The binding site on large ribosomal subunit protein uL24 posed a problem of mixed chemistry. Its strands carried nonpolar side chains among both acids and lysines, and an adjoining loop presented a phenylalanine between polar amides. A binder had to cover the greasy surfaces while accommodating the charges and hydrogen-bonding groups around them.

Target sequence: MNVKLKLKTDDPVIVTTGKDKGTKSKVVKLDKADGKVICENVNVSKKHMKPNQFNPDGGIMDKPMPLNISNVAYYCSKCSKGVKLGIKVLESGKKVRFCRSCGEIIDKD

Starting minibinder, 71 residues: PSKEELLERFLEYLEETGDTDNKELATEFFREMMKSERFRKLLELVKNEEDMENMIFFLAKNFEAWKEERQ

In silico complex, binder last:
């Protein structure tokens, strides 16, 4: 069962639940099949990298972890909050996303 | 993996960790790294995702050092 996605890469988002609630960020990577998203500088953990042929001394690497897409919302700058998106068809026949709160079309060409 | 794939993964990592403002600078850094025979040989050793992750870590550390040297 696939999660419906209206978010796209580079969309402004806000974290809506958990310890990072209220953090404004940007979508970097989407996993549409699993309903997961990686957001800029959100949910970053530390991974101990063992010594290896690439890094003889190893080290500590920052590792961004995926969030459930239900835990983020599109951030509408006009409304200054997380909003739900709708789909509408322009006169040209093109489908665009719009802010359900204020009606602003967010996919401008 | 191809050099293009590694560059893409490196740029993605920088964006994911909040170092987003200089894709062009990171690309310049990567091209400088590709001039090194030692680095090209190291890339040939990448066999799996763990190796790729370690290579991305290597690039991230050296990018920070390279940026410092430019100042």
């Amino acid at each position: 069962m696939n999660v419906k996605l209206k978010l796209k890469t580079d969309d402004p988002v806000i974290v809506t639940t958990g310890k990072d609630k209220g953090t404004k960020s940007k979508v970097v990577k989407l996993d549409k099949a699993d309903g997961k998203v990686i957001c800029e500088n959100v949910n970053v953990s530390k991974k101990h990298m063992k010594p290896n042929q690439f890094n003889p001394d190893g080290g500590i690497m920052d590792k961004p972890m995926p969030l459930n897409i239900s835990n983020v919302a599109y951030y509408c700058s006009k409304c200054s909050k997380g909003v739900k998106l709708g789909i509408k068809v322009l006169e040209s026949g093109k489908k665009v996303r719009f802010c359900r709160s204020c009606g602003e079309i967010i996919d401008k060409d | 993996p191809s050099k293009e794939e590694l560059l893409e993964r490196f740029l993605e990592y920088l964006e994911e960790t909040g170092d987003t403002d200089n894709k062009e600078l990171a690309t310049e850094f990567f091209r400088e790294m590709m001039k090194s025979e030692r680095f090209r040989k190291l890339l040939e050793l990448v066999k799996n995702e763990e190796d790729m992750e370690n290579m991305i870590f290597f690039l991230a550390k050296n990018f920070e050092a390279w940026k410092e040297e430019r100042q």

All structures and outcomes here were predicted computationally, and none was tested by experiment.

At the start, the binder's helix 1 lay against the strands, touching target Val28, Ile38, Met61 and Pro64. Helices 3 and 4 gathered around target Phe54, while binder Phe57 met target Met49 and Met61. A script chose the changes, always applying them to the current lead.

Design 1 combined Thr17Ile, Val46Leu, Asn54Gln and Phe57Ile, and ranked lower than the start. On helix 4, Phe57 had covered target Met49, Asn55 and the stretch from Gly59 to Met61, whereas isoleucine reached only the two methionines. Binder Gln54 hydrogen-bonded to target Asn55 and the Lys50 backbone but left target Phe54. Losing the broad ring may have outweighed the new bonds, though no change was isolated.

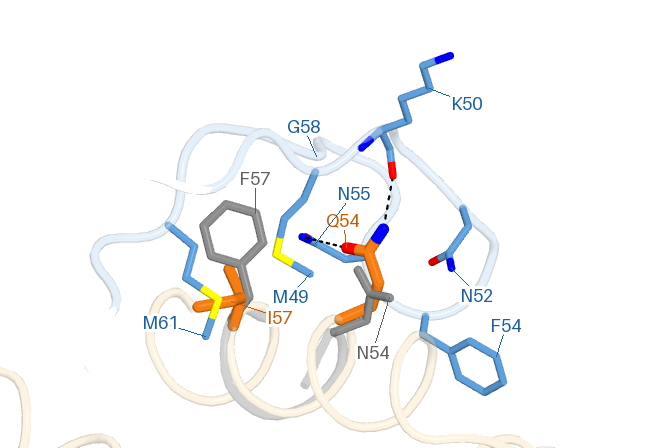
Asn54Gln and Phe57Ile near target Met49, Asn55 and Met61, with old side chains gray, new ones orange and target residues blue. Only one of the repeated predictions is pictured each time, with dashes for its possible hydrogen bonds; only those that persist from model to model count as bonds in the text.

Design 2, with Glu16Trp, Asp51Leu and Phe57Thr, was predicted to bind far worse than the start. It could not be placed reliably, leaving only the old contacts as clues. Bulky tryptophan may not have fitted where Glu16 lay against target Val28, Ile38 and Pro64, and threonine offered little of Phe57's surface. Binder Asp51 had bordered target Phe54.

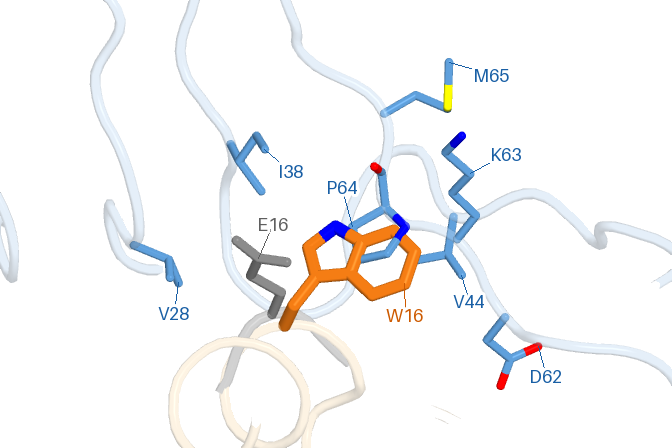
Glu16Trp laid onto the earlier pose, near target Val28, Ile38 and Pro64.

Design 3 introduced Glu12Lys, Asp51Tyr, Met55Ala and Phe58Gln. It badly underperformed the start in silico, with no dependable binding geometry. Glu12 on helix 1 had formed a salt bridge with target Lys29, which a lysine could repel. The other changes reshaped the surroundings of target Phe54, where alanine probably removed useful nonpolar cover.

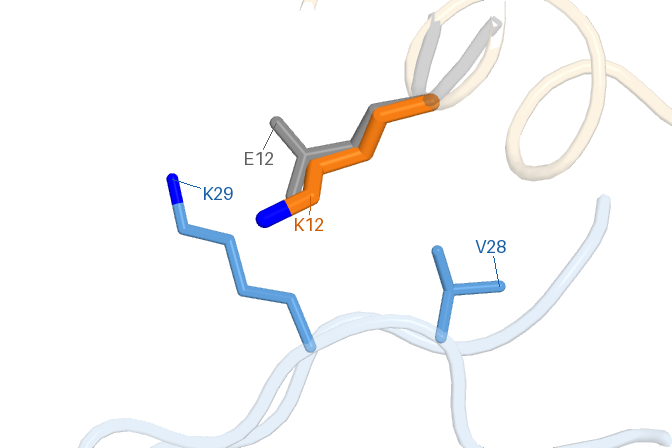
Glu12Lys superimposed on the earlier pose, beside target Val28 and Lys29.

With Tyr13Phe, Leu42Phe, Leu45Arg and Phe57Arg, design 4 ranked far below the start. Its placement was uncertain. Binder Tyr13 had hydrogen-bonded to the backbone of target Asp62, and phenylalanine lacked the hydroxyl for this. Both leucines had touched target Phe54. The arginines put charge at two formerly nonpolar contacts, another plausible cost.

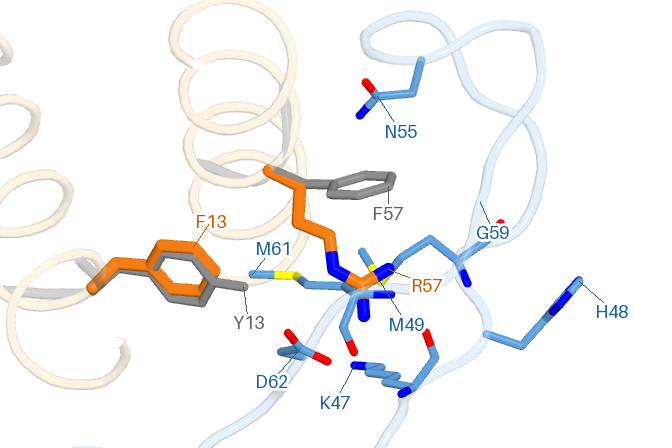
Phe57Arg and Tyr13Phe laid onto the earlier pose, near target Met49, Met61 and Asp62.

Design 5 made the single change Glu15Arg and was predicted to bind better. On helix 1, the glutamate had paired with target Lys26 but also sat close to the like-charged Asp10. Arginine formed salt bridges with target Asp10 and Glu40, hydrogen-bonded to the Val27 backbone and stayed against Val28. Turning repulsion into attraction apparently outweighed losing the Lys26 pairing and binder Thr20's hydrogen bond to target Glu40. This became the current lead.

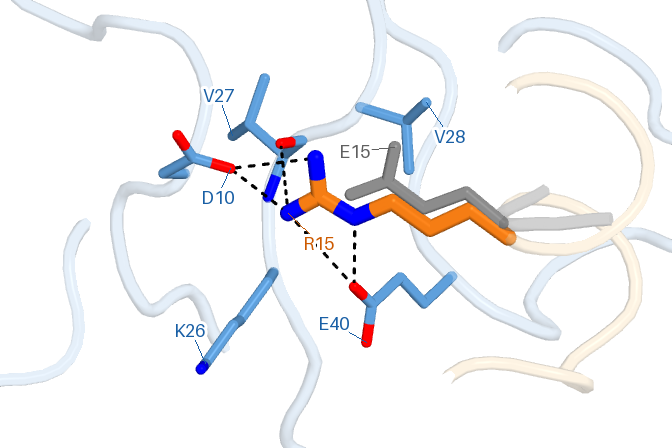
Glu15Arg among target Asp10, Lys26, Val27, Val28 and Glu40.

In design 6, Glu53Ala alone made the modelled interface deteriorate. From helix 4, Glu53 had formed salt bridges with target Lys47 and Lys63 while resting against Met49 and Met61. Alanine lost both bridges and only grazed the methionines, suggesting that this position benefited from negative charge and reach.

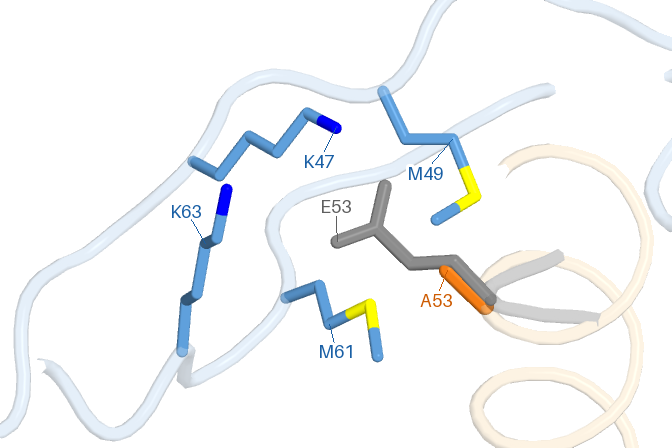
Glu53Ala near target Lys47, Met49, Met61 and Lys63.

Design 7 carried Glu12Phe, Tyr13Asn and Ile56Leu, and ranked far lower than the current lead. No trustworthy arrangement emerged. The ring of Tyr13 had spanned target Met61, Asp62 and Pro64, which a short asparagine could hardly match. However, the salt bridge to target Lys29 was also removed, and binder Ile56 had touched target Met61, so the cause remained open.

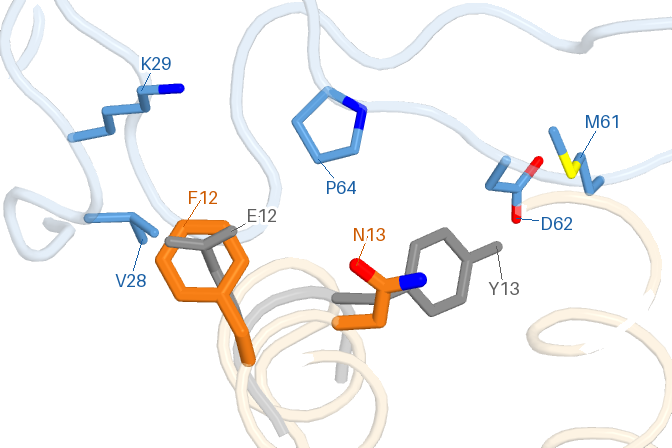
Glu12Phe and Tyr13Asn near target Lys29, Met61, Asp62 and Pro64.

Design 8 brought together Glu12Ile, Thr17Ile and Phe57Tyr, and outperformed the current lead in silico. On helix 1, Ile17 settled against target Asp62, which threonine had only brushed, while Ile12 gave up the salt bridge to target Lys29. Binder Tyr57 retained nearly all of the phenylalanine's contacts. Closer packing with the aromatic ring preserved was a plausible explanation, but no one change could take the credit. All three were carried forward.

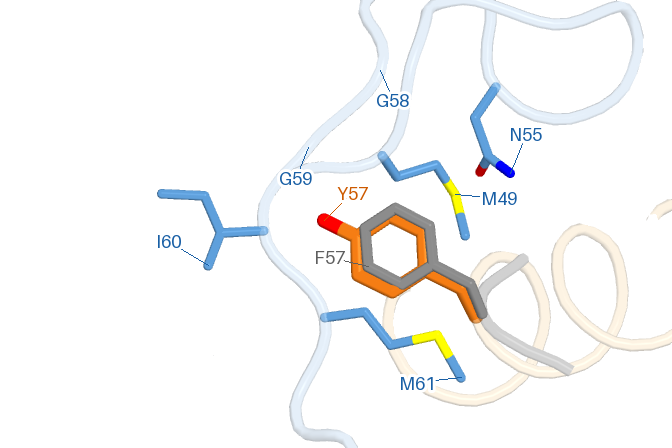
Phe57Tyr beside target Met49, Asn55 and Gly58 through Met61.

Design 9, with Glu16Ala, Thr20Ser, Asp21Glu and Lys61Arg, ranked about the same as the current lead and was not kept. Ala16 lost the glutamate's contacts with target Val28, Lys29 and Ile38, yet still touched Pro64 and kept the backbone-to-backbone hydrogen bond with Asn41, which needed no side chain. In the binder's loop, Ser20 let go of target Glu40 and position 21 stayed off the interface. A new contact between binder Ile17 and target Pro64 may have offset the losses.

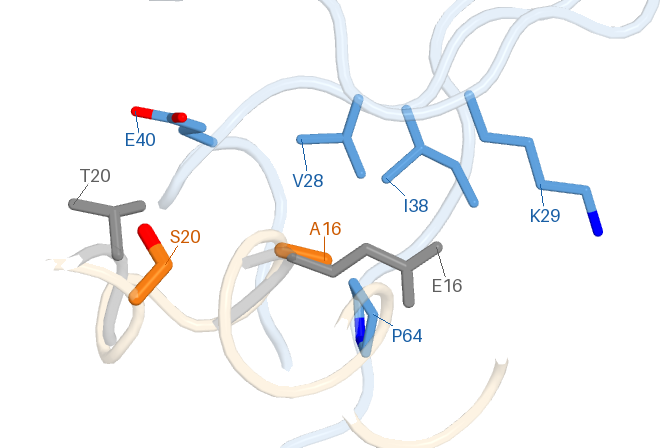
Glu16Ala and Thr20Ser near target Val28, Ile38, Glu40 and Pro64.

Gly18His, Thr20Met, Met55Tyr and Tyr57Asp made up design 10, whose modelled interface deteriorated sharply. The binder had no well-defined position. Aspartate replaced the ring covering target Met49 and Met61 with a small charged group that would be costly to bury. Tyrosine at binder position 55 might also have crowded target Phe54.

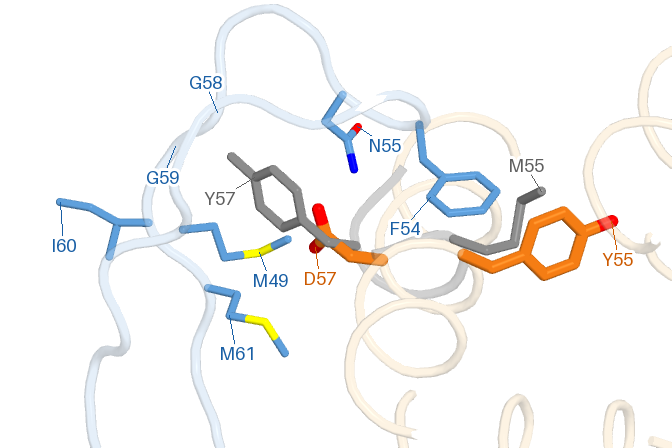
Tyr57Asp and Met55Tyr near target Met49, Phe54 and Met61.

Design 11 tested Lys61Arg alone, and predicted binding was essentially unchanged. Either side chain hydrogen-bonded from helix 4 to target Asn55, so the two long, positive donors appeared interchangeable. Design 8 remained the current lead.

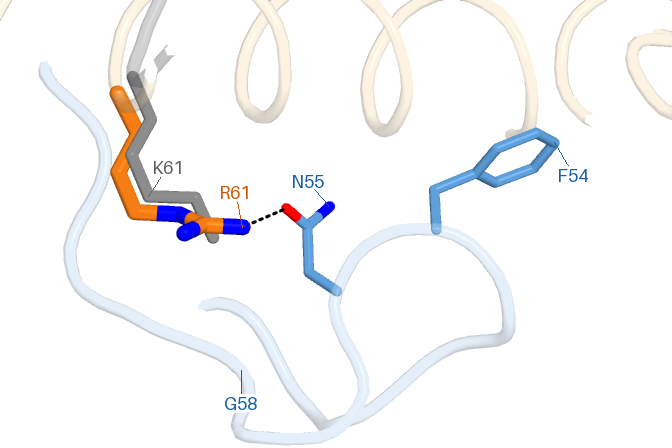
Lys61Arg beside target Phe54, Asn55 and Gly58.

Design 12 combined Tyr13Phe, Arg15His and Asp51Tyr, and was predicted to bind far worse. With no reliable complex, any explanation was tentative. Histidine, shorter and mostly neutral, was unlikely to sustain arginine's salt bridges with target Asp10 and Glu40. The binder also lost the Tyr13 hydroxyl and gained bulk beside target Phe54.

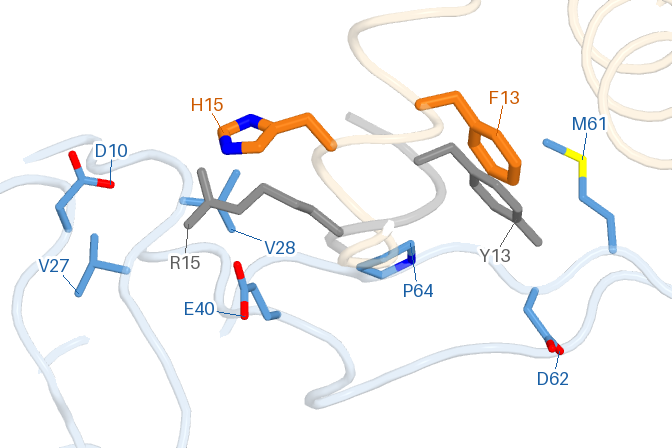
Arg15His and Tyr13Phe near target Asp10, Glu40, Met61 and Asp62.

Design 13 contained Ile12Gln, Glu16Arg, Glu53Trp and Phe58Ile. It ranked far below the current lead and could not be positioned with confidence. Binder Glu16 had paired with target Lys29, and binder Glu53 with target Lys47 and Lys63. Replacing those acids with a positive group and a large ring probably spoiled both charge matching and fit.

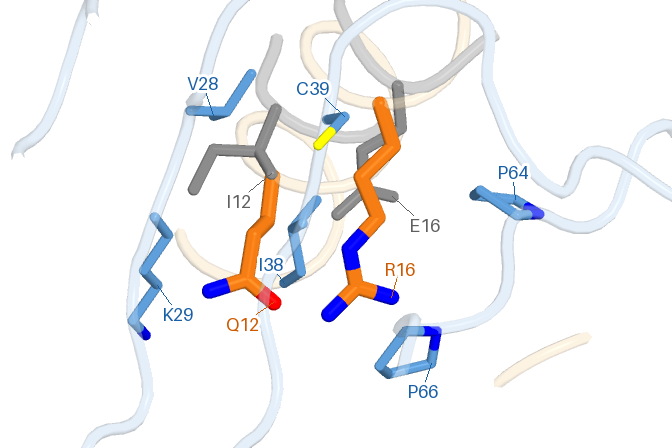
Glu16Arg and Ile12Gln near target Val28, Lys29 and Ile38.

Design 14, carrying Glu16Asp, Leu42Gln and Asp51Ser, underperformed by a wide margin in silico. Asp16 kept the backbone bond to target Asn41 but lost Val28, Lys29 and Ile38. Alanine had shed the same contacts in design 9 at no net cost, so that loss alone was a poor explanation. Around target Phe54, binder Ser51 and Asn54 drew back while Gln42 and Phe58 moved in. This rearrangement, or aspartate's charge held close to a nonpolar surface, may have been responsible.

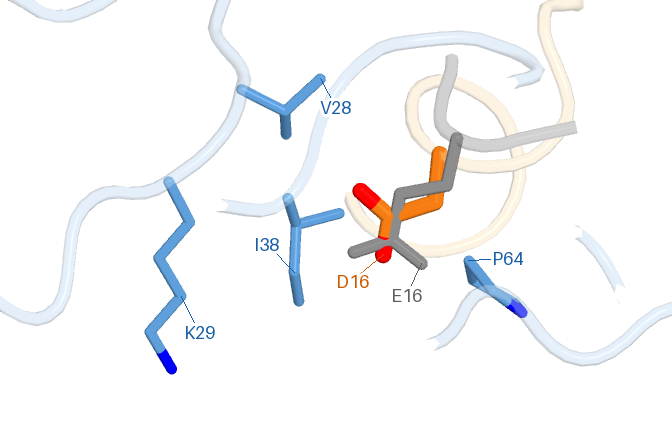
Glu16Asp beside target Val28, Lys29, Ile38 and Pro64.

In design 15, with Arg15Lys, Gly18Gln, Phe58His and Lys61Leu, the modelled interface deteriorated greatly. Lys15 still paired with target Asp10 but lacked the Glu40 salt bridge and the Val27 backbone bond. Arginine's broad guanidinium group seemed better able to serve several partners at once. Binder Leu61 could not hydrogen-bond to target Asn55, and a new bond from binder His58 to the backbone of target Phe54 evidently did not compensate.

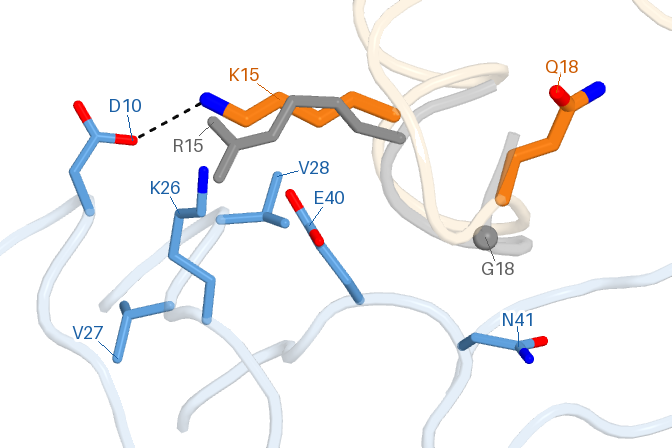
Arg15Lys and Gly18Gln near target Asp10, Val27, Glu40 and Asn41.

Design 16 introduced Glu16Ala, Glu37Ala, Ala60Lys and Lys61Arg, and ranked higher, becoming the current lead. Ala16 and Arg61 preserved the hydrogen bonds to target Asn41 and Asn55, respectively. Binder Ile17 gained contact with target Pro64 and binder Phe58 with target Phe54, although binder Arg15 lost its backbone bond to target Val27. Glu16Ala and Lys61Arg had brought no gain in design 9, and neither position 37 on helix 3 nor position 60 on helix 4 steadily touched the target. The contacts therefore did not fully explain the improvement.

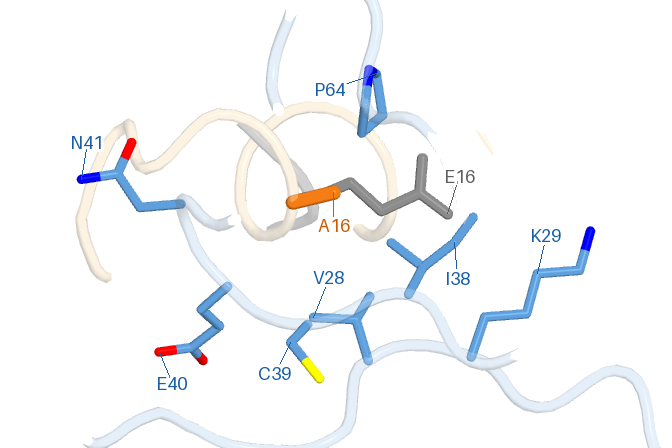
Glu16Ala near target Val28, Ile38, Asn41 and Pro64.

Design 17 made one change, Ile17Ala, and was predicted to bind worse. Isoleucine had rested against target Asp62 and Pro64, which alanine scarcely reached, and binder Asn54 also lost its hydrogen bond to target Asn52. This isolated change supported a role for nonpolar bulk at position 17.

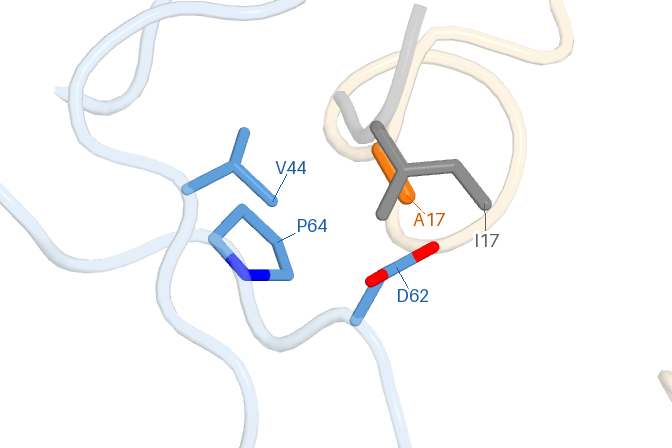
Ile17Ala beside target Val44, Asp62 and Pro64.

The best overall was design 16, which ranked far higher than the start and had a confidently predicted interface. It carried Glu12Ile, Glu15Arg, Glu16Ala, Thr17Ile, Glu37Ala, Phe57Tyr, Ala60Lys and Lys61Arg.

Final sequence: PSKEELLERFLIYLRAIGDTDNKELATEFFREMMKSARFRKLLELVKNEEDMENMIYFLKRNFEAWKEERQ

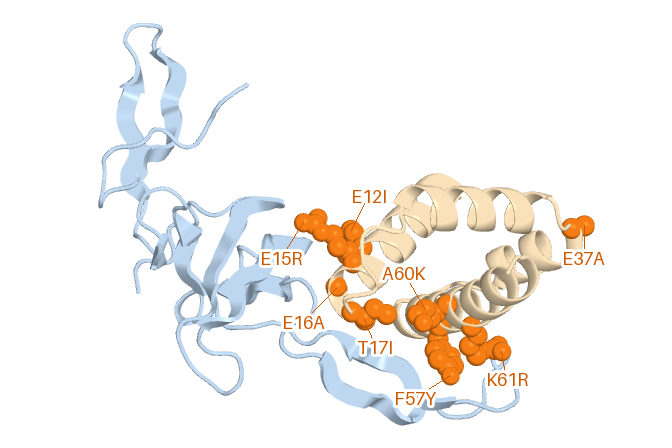
The final complex, with the target pale blue, the binder pale orange and side chains that differ from the start as orange spheres.

On the binder's helix 1, the predictions favored arginine at 15 to bridge target Asp10 and Glu40, and a substantial nonpolar side chain such as isoleucine at 17 against target Asp62 and Pro64. On helix 4, they favored glutamate at 53, facing target Lys47 and Lys63. Single changes supported each of these, and showed that lysine and arginine at 61 served about equally as donors to target Asn55.

Less directly, combined changes pointed to tyrosine at binder position 13 for its ring and hydroxyl, and an aromatic ring at 57 over target Met49 and Met61. Binder position 16 bonded through its backbone and tolerated glutamate or alanine. Binder Leu45, Val46, Asp51, Asn54, Met55 and Phe58 surrounded target Phe54 and appeared best left intact. The predictions disfavored designs that shrank or charged the ring at 57, removed the hydroxyl at 13 or the acid at 53, or placed bulky side chains at 16 or 51.